# Mutating a minibinder against a bacterial toxin

The binder covers a surface of a bacterial toxin made up of several strands, the loops near them and a helix on either side. Two helices of the 88-residue binder lie against this surface, and a short strand near its tail pairs with one of the toxin's. All structures and binding effects described here are computed, not measured in a laboratory.

Target sequence: MKPFRWSPEKNEIVKAERGMSFERIVVSIEAGGLLDILAHSNQAKYPGQRVLVVACDSYVYLVPFVEEEDYFFLKTVIPSRKATRDYLDQGETDAEK

Starting binder: MNAFERLFEEFEREFERLPEDDFDAKVEAYDNAMSQGFREYLRALRAGEDPERVLREYERLVDRIEDLFDRWFYRQRPNMRRARGELQ

The two are predicted to dock like this:
């Protein structure tokens, strides 16, 4: 898997505004918290629009990203109530394993 | 109507104007609205407004922004395909 990268300036904004950081997201992915990856079905019109679905601290975050040649660039972190609801039951079941 | 409510109305108007299927544009609108809300939160505290009221209004704005984005994203969910195996 390619390494993850992000804007340091965006990371400070996400920390201040949302109490989350790209570092914590990556740690969660490495600890088995990557629940899903979603891609826009119309790649001809919207090439490369994809989202990581990441569990962290019993909540689910949507992490839009772009694949570059040598890394995945994380654009932002969006907490999602609906994704928490949809994946939480599944994630809680899988967390027993 | 307070400043946070005006910010939400501006966000909602911009969000609705953007192409319904353009995920990256919607994300940018979300980020901009979140930043505007945080700046207003800081401005109001610096101006000496009541901290508990300002926090409640800011938290309500954040909740409304997240809810609107979340509802939109889930309308687009049928147009999103699972690609988990592609990153491995």
């Amino acid at each position: 898997m390619k390494p993850f990268r992000w804007s340091p300036e965006k990371n400070e904004i996400v920390k201040a505004e949302r109490g989350m950081s790209f570092e914590r997201i990556v740690v969660s992915i490495e600890a088995g918290g990557l629940l899903d990856i979603l891609a826009h079905s119309n790649q001809a019109k919207y090439p490369g629009q994809r989202v990581l679905v990441v569990a962290c601290d019993s909540y689910v975050y949507l992490v839009p990203f772009v694949e570059e040649e040598d890394y995945f660039f994380l654009k932002t972190v969006i907490p999602s109530r609906k994704a928490t609801r949809d994946y939480l039951d599944q994630g809680e079941t899988d967390a027993e394993k | 109507m307070n400043a946070f409510e005006r910010l939400f109305e501006e966000f909602e108007r911009e969000f609705e104007r953007l192409p319904e299927d353009d995920f990256d544009a919607k994300v940018e609108a979300y980020d901009n609205a979140m930043s505007q809300g945080f700046r207003e939160y800081l401005r109001a505290l610096r101006a000496g407004e009541d901290p508990e009221r300002v926090l409640r209004e800011y938290e309500r704005l954040v909740d409304r922004i997240e809810d609107l984005f979340d509802r939109w994203f889930y309308r687009q969910r049928p147009n999103m395909r699972r690609a988990r195996g592609e990153l491995q």

Mutations are always in the binder, and each variant is compared with the parent sequence, the best design up to that point.

## F38A, Y58N and M80A

F38 rests on target A16 and E17, Y58 grazes E17, and M80 lies along target L38, A39 and H40. Would F38A, Y58N and M80A tighten or loosen the grip?

Result: Loosen it greatly, the prediction says. A38 reaches only E17, while N58 and A80 make no lasting contact. Stripping hydrophobic surface from two separate patches is the likely cost.

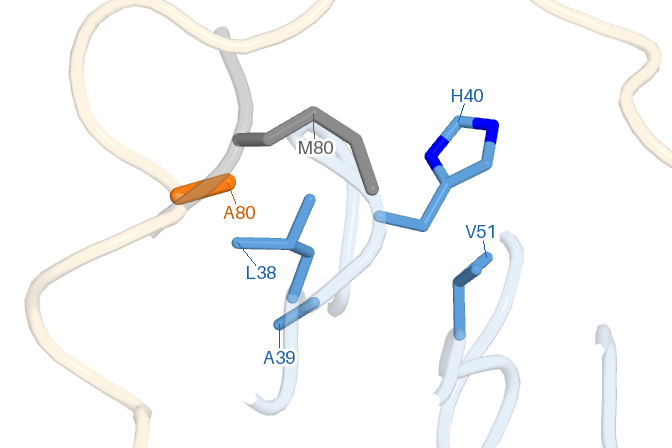
M80A beside target L38, A39 and H40, with the old side chain gray, the new one orange and the target's residues blue. Dashes in these pictures mark polar contacts in a single prediction; a bond that most other predictions lack is treated as absent in the text.

## R84Y and L87A

R84 hydrogen-bonds to the backbone of target L34 and L35, and L87 sits against target I37, F65 and F72. Do R84Y and L87A reduce the binder's hold?

Result: No, the modelled hold is about the same, and the parent sequence stays. A87 loses its contacts, while Y84 keeps the L35 bond and meets target D36 and I37. The tail may contribute little, or the changes may cancel.

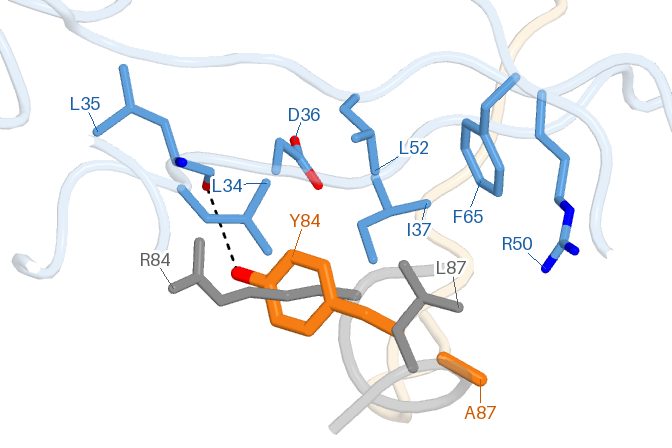
R84Y and L87A near target L34, L35, D36, I37 and F65.

## D22N and F23Y

D22 touches target Y46 and hydrogen-bonds to Q49, while F23 leans on target V51 and P64. Should D22N and F23Y go into affinity maturation?

Result: No; they are predicted to undermine binding badly. N22 keeps the aspartate's contacts, but Y23 shifts to target H40, which binder M80 stops touching. Crowding by the tyrosine or the change at position 22 could be responsible.

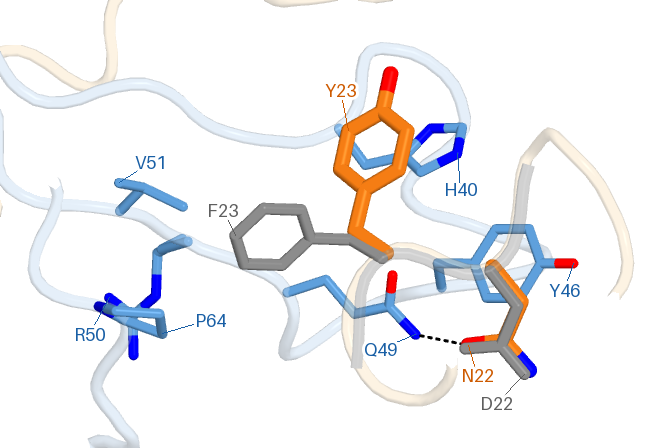
F23Y and D22N with target H40, Y46, Q49, V51 and P64.

## Y30L and Y74L

Y30 contacts target I78. Y74 covers target K82, A83 and D86 and hydrogen-bonds to D86. Do Y30L and Y74L improve affinity?

Result: No, predicted affinity drops. L30 still meets I78, but L74 only brushes K82. Leucine cannot hydrogen-bond through its side chain and probably suits this charged patch poorly.

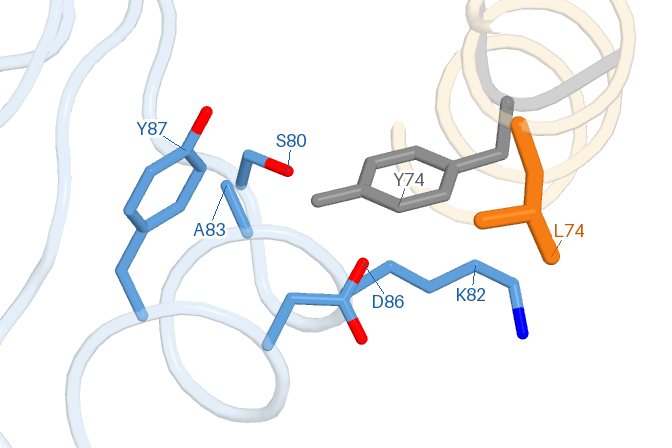
Y74L beside target K82, A83 and D86.

## F23L, S35H and Y74H

F23 rests on target V51 and P64, S35 hydrogen-bonds to target E17, and Y74 to target D86. What happens to binding with F23L, S35H and Y74H?

Result: It is predicted to go up, and this becomes the parent sequence. L23 fits against target Q49 and V51. H35 keeps the E17 bond and adds contact with target I13, while H74 retains target K82 and the D86 bond. Histidine offers both a flat ring and polar atoms, which may suit these sites, though the three mutations share the credit.

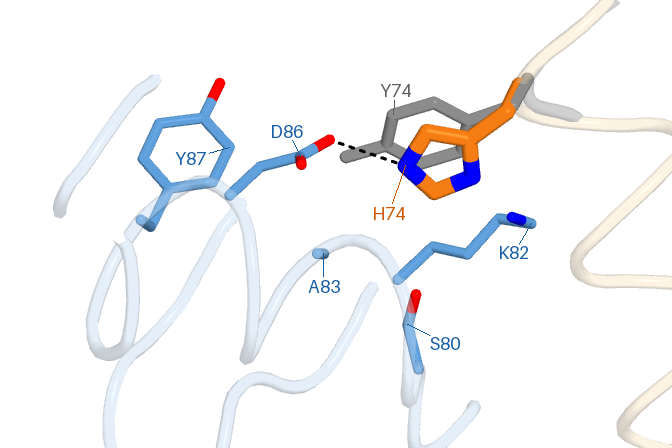
Y74H beside target K82, A83 and D86.

## L23N, R81K and R84M

L23 touches target Q49 and V51, binder R81 pairs backbones with target A39, and R84 contacts target L34 and I37. Are L23N, R81K and R84M together affinity-enhancing, affinity-reducing or affinity-neutral?

Result: Roughly affinity-neutral in the model, so they are not kept. N23 and K81 preserve the backbone bonds, and M84 lies along target L34 to D36. Backbone hydrogen bonds can survive a side-chain swap, which may explain the tolerance.

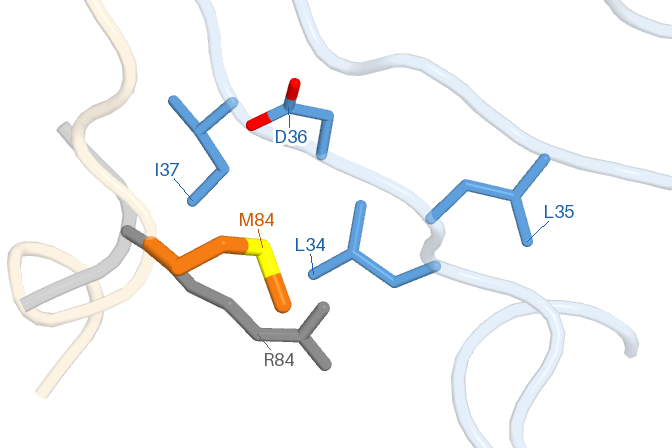
R84M along target L34, L35, D36 and I37.

## D70E and R82F

D70 hydrogen-bonds to target S80 and the backbone of target R81 and K82. Binder R82 forms a salt bridge with target D36. Would D70E and R82F strengthen or weaken the grip?

Result: Weaken it sharply, by prediction. F82 still touches D36 but cannot pair with its charge, a plausible cause. E70 keeps the same bonds, although its extra length might strain the fit.

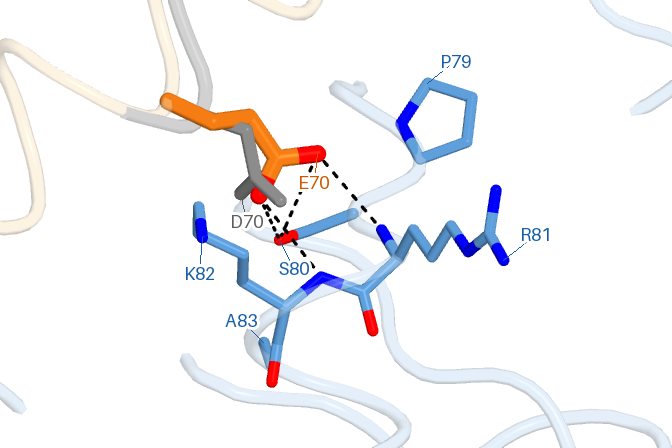
D70E beside target S80, R81 and K82.

## D22E, M80E and R84Q

D22 bonds to target Q49, M80 lines target L38 to H40, and R84 bonds to the backbone of target L34. Do D22E, M80E and R84Q lessen the hold?

Result: Yes, the computed hold is much reduced, and the binder shifts on the target. E22 bonds to target Y46 instead, E80 is nearly out of contact and Q84 finds no steady partner. A charge replacing methionine's hydrophobic surface probably contributes.

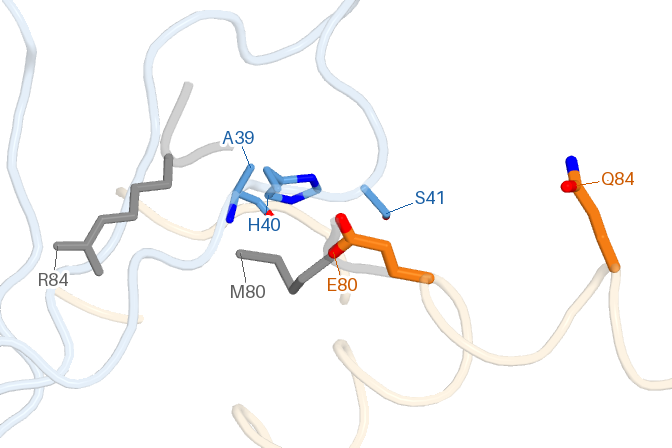
M80E and R84Q near target A39, H40 and S41, with the old binder laid onto the new pose.

## D24S and D70Y

D24 forms a salt bridge with target K75, and D70 bonds to target S80 through K82. Are D24S and D70Y worth taking into affinity maturation?

Result: No; predicted binding suffers severely. S24 makes only a hydrogen bond to K75. Y70 gains contacts with target L62, A83 and D86 but abandons the aspartate's bonds. The added bulk apparently cannot replace two well-placed carboxylates.

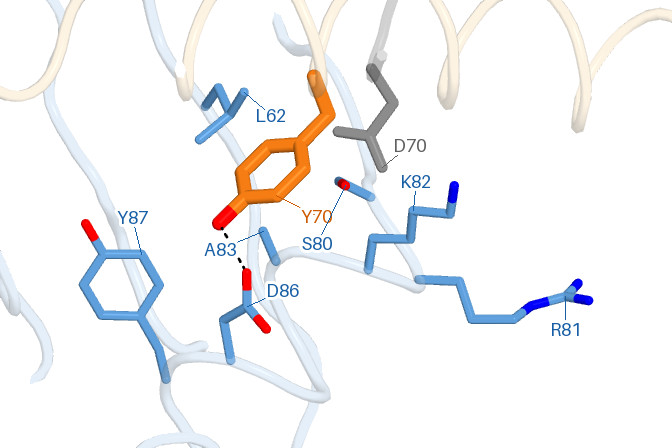
D70Y among target L62, S80, K82, A83 and D86.

## D22Y, M34G and F38H

D22 engages target Y46 and Q49, M34 lies against target R18, and F38 against target A16 and E17. Can D22Y, M34G and F38H improve affinity?

Result: No, modelled affinity falls steeply. Y22 has no stable contact, and G34 and H38 merely skim E17. All three sites lose packing, and glycine may also destabilise the binder's helix.

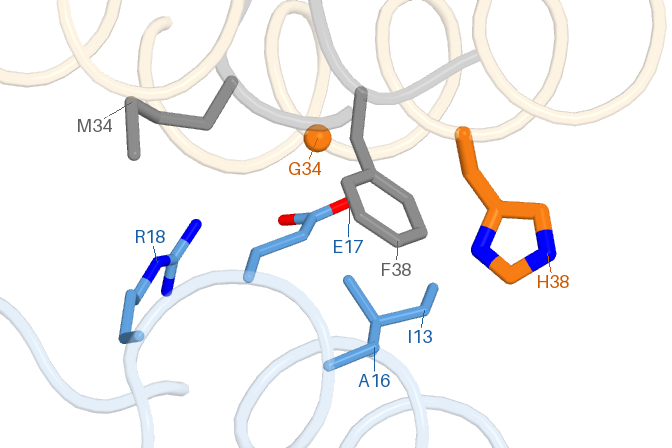
F38H and M34G facing target A16, E17 and R18.

## F38Y and E66N

F38 sits on target A16 and E17, while E66 lightly touches target P79 and R81. How does binding respond to F38Y and E66N?

Result: It is expected to rise, making this the new parent sequence. Y38 keeps the same partners, N66 grazes P79, and binder D63 loses a salt bridge to target R81. These contacts do not explain the gain.

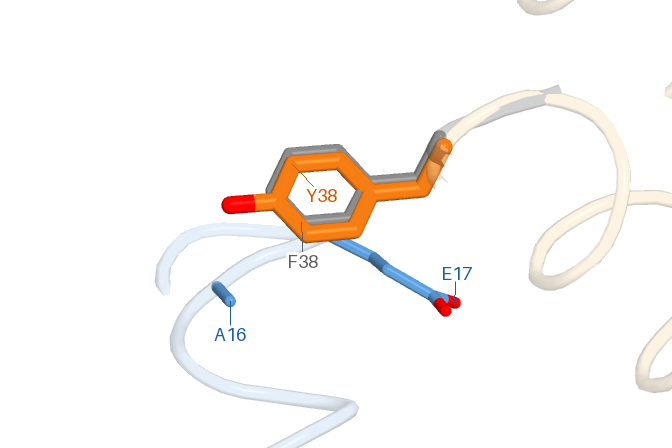
F38Y against target A16 and E17.

## D70F, R81K and L87R

D70 bonds to target S80 through K82, binder R81 pairs with target A39, and L87 meets target I37, F65 and F72. How would you categorise D70F, R81K and L87R?

Result: Strongly affinity-reducing in the prediction. F70 touches target L62, I78 and S80 without hydrogen-bonding, K81 keeps its pairing, and R87 loses contact. Earlier variants tolerated R81K and the loss of L87's contacts, so D70F is the likeliest cause.

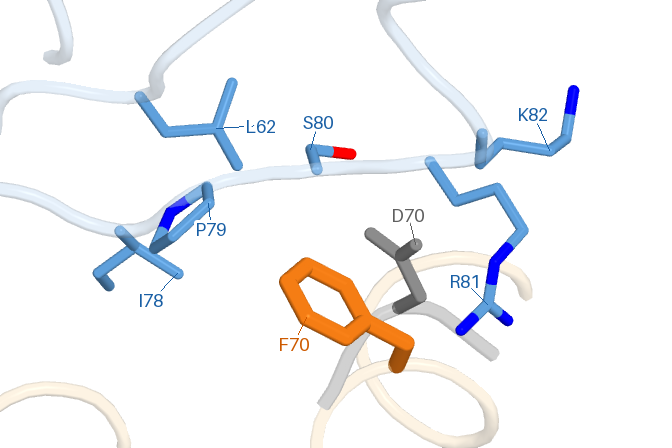
D70F among target L62, I78, S80 and K82.

## R71D and G85S

R71 just reaches target K82, and G85 has no regular partner. Would R71D and G85S tighten or loosen the grip?

Result: Neither, by the model's estimate, so the parent sequence stands. D71 forms a salt bridge with K82, and S85 stays out of contact. A bridge at the edge of an interface competes with water and may add little.

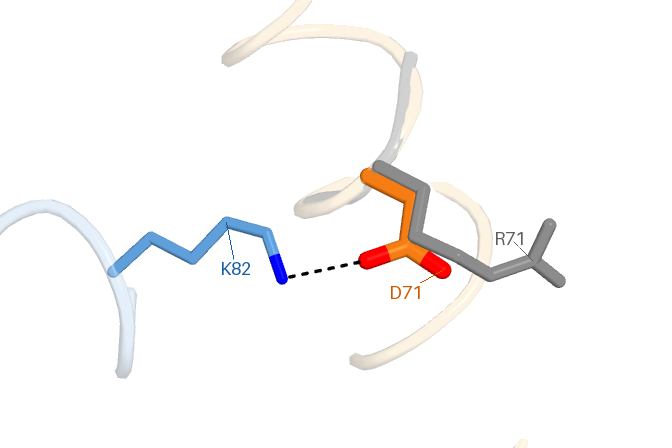
R71D beside target K82.

## D21R, D70E and R81S

D21 forms a salt bridge with target K45 and bonds to Y46. D70 holds target S80 through K82, and binder R81 pairs with target A39. Do D21R, D70E and R81S reduce the hold?

Result: Yes, the predicted hold is far weaker. R21 gains a bond to target S41 but loses the salt bridge and the Y46 bond, while E70 and S81 keep their hydrogen bonds. Charge reversal near K45 is a likely cost, though D70E now appears in two large drops.

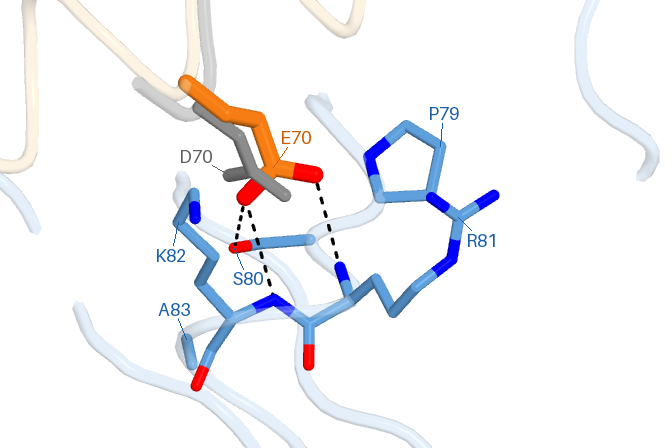
D70E next to target S80, R81 and K82.

## Y58R and R81Q

Y58 skims target E17, and binder R81 pairs with target A39. Do Y58R and R81Q belong in affinity maturation?

Result: Optional; predicted binding hardly changes, and they are not carried forward. R58 bonds to the E17 backbone, and Q81 keeps the pairing while touching target S41. Position 81 seems to work mainly through its backbone.

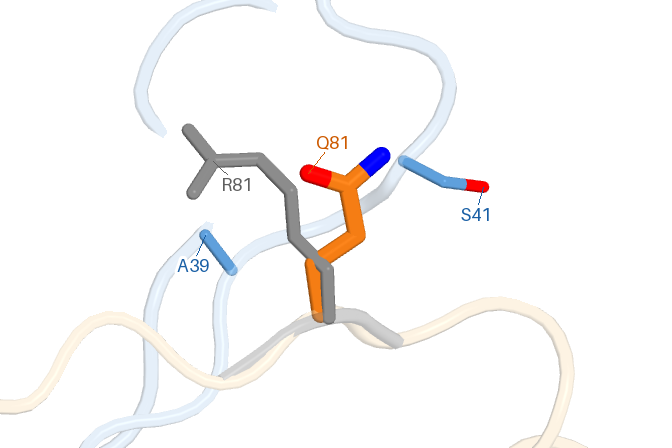
R81Q beside target A39 and S41.

## D22E, Y58E and F73L

D22 engages target Y46 and Q49, Y58 brushes target E17, and F73 covers target L38 and L62. Does affinity improve with D22E, Y58E and F73L?

Result: No, computed affinity drops heavily. E22 loses the Q49 bond, E58 makes no lasting contact, and L73 scarcely reaches L62. Glutamate may be too long for the first site and leucine too small for the last.

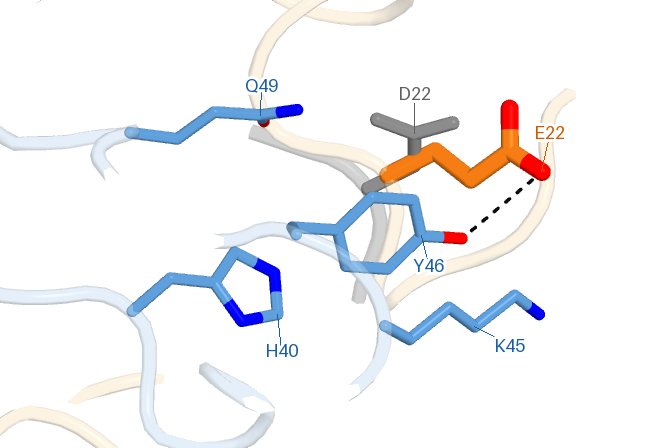
D22E near target Y46 and Q49.

## The final design: F23L, S35H, Y38 and its companions

The best design carries F23L, S35H, Y74H, F38Y and E66N. It is predicted to bind far better than the starting binder, with a confidently modelled interface.

Final binder: MNAFERLFEEFEREFERLPEDDLDAKVEAYDNAMHQGYREYLRALRAGEDPERVLREYERLVDRINDLFDRWFHRQRPNMRRARGELQ

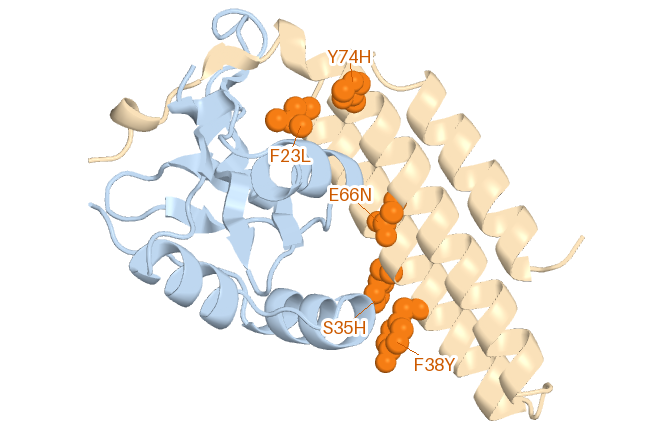
The final complex, with the target pale blue, the binder pale orange and the side chains that differ from the start as orange spheres.

## What this target wants

Every variant combines mutations, so preferences at single positions are inferences.

The predictions favor acidic residues facing the target's basic and polar sites: D21 at K45, D22 at Q49, D24 at K75 and D70 at S80 through K82. Every variant replacing D22 or D70 fares far worse, even with glutamate. Binder R82 supplies the opposite charge for target D36. Binder D31, which bridges target K10 and R18, is untested.

They also favor substantial hydrophobic side chains: M34 and Y38 on the target helix bearing A16 to R18, F73 on target L38 and L62, and M80 along the target strand. Leucine at 23 and histidines at 35 and 74 do well together, although the bond from H74 to target D86 is absent in the final model. Binder positions 81, 84 and 87 appear more forgiving.

The changes to avoid, on these predictions, are shrinking or charging the main hydrophobic residues, reversing the charge at position 21, and trading the hydrogen bonds of D70 for aromatic bulk.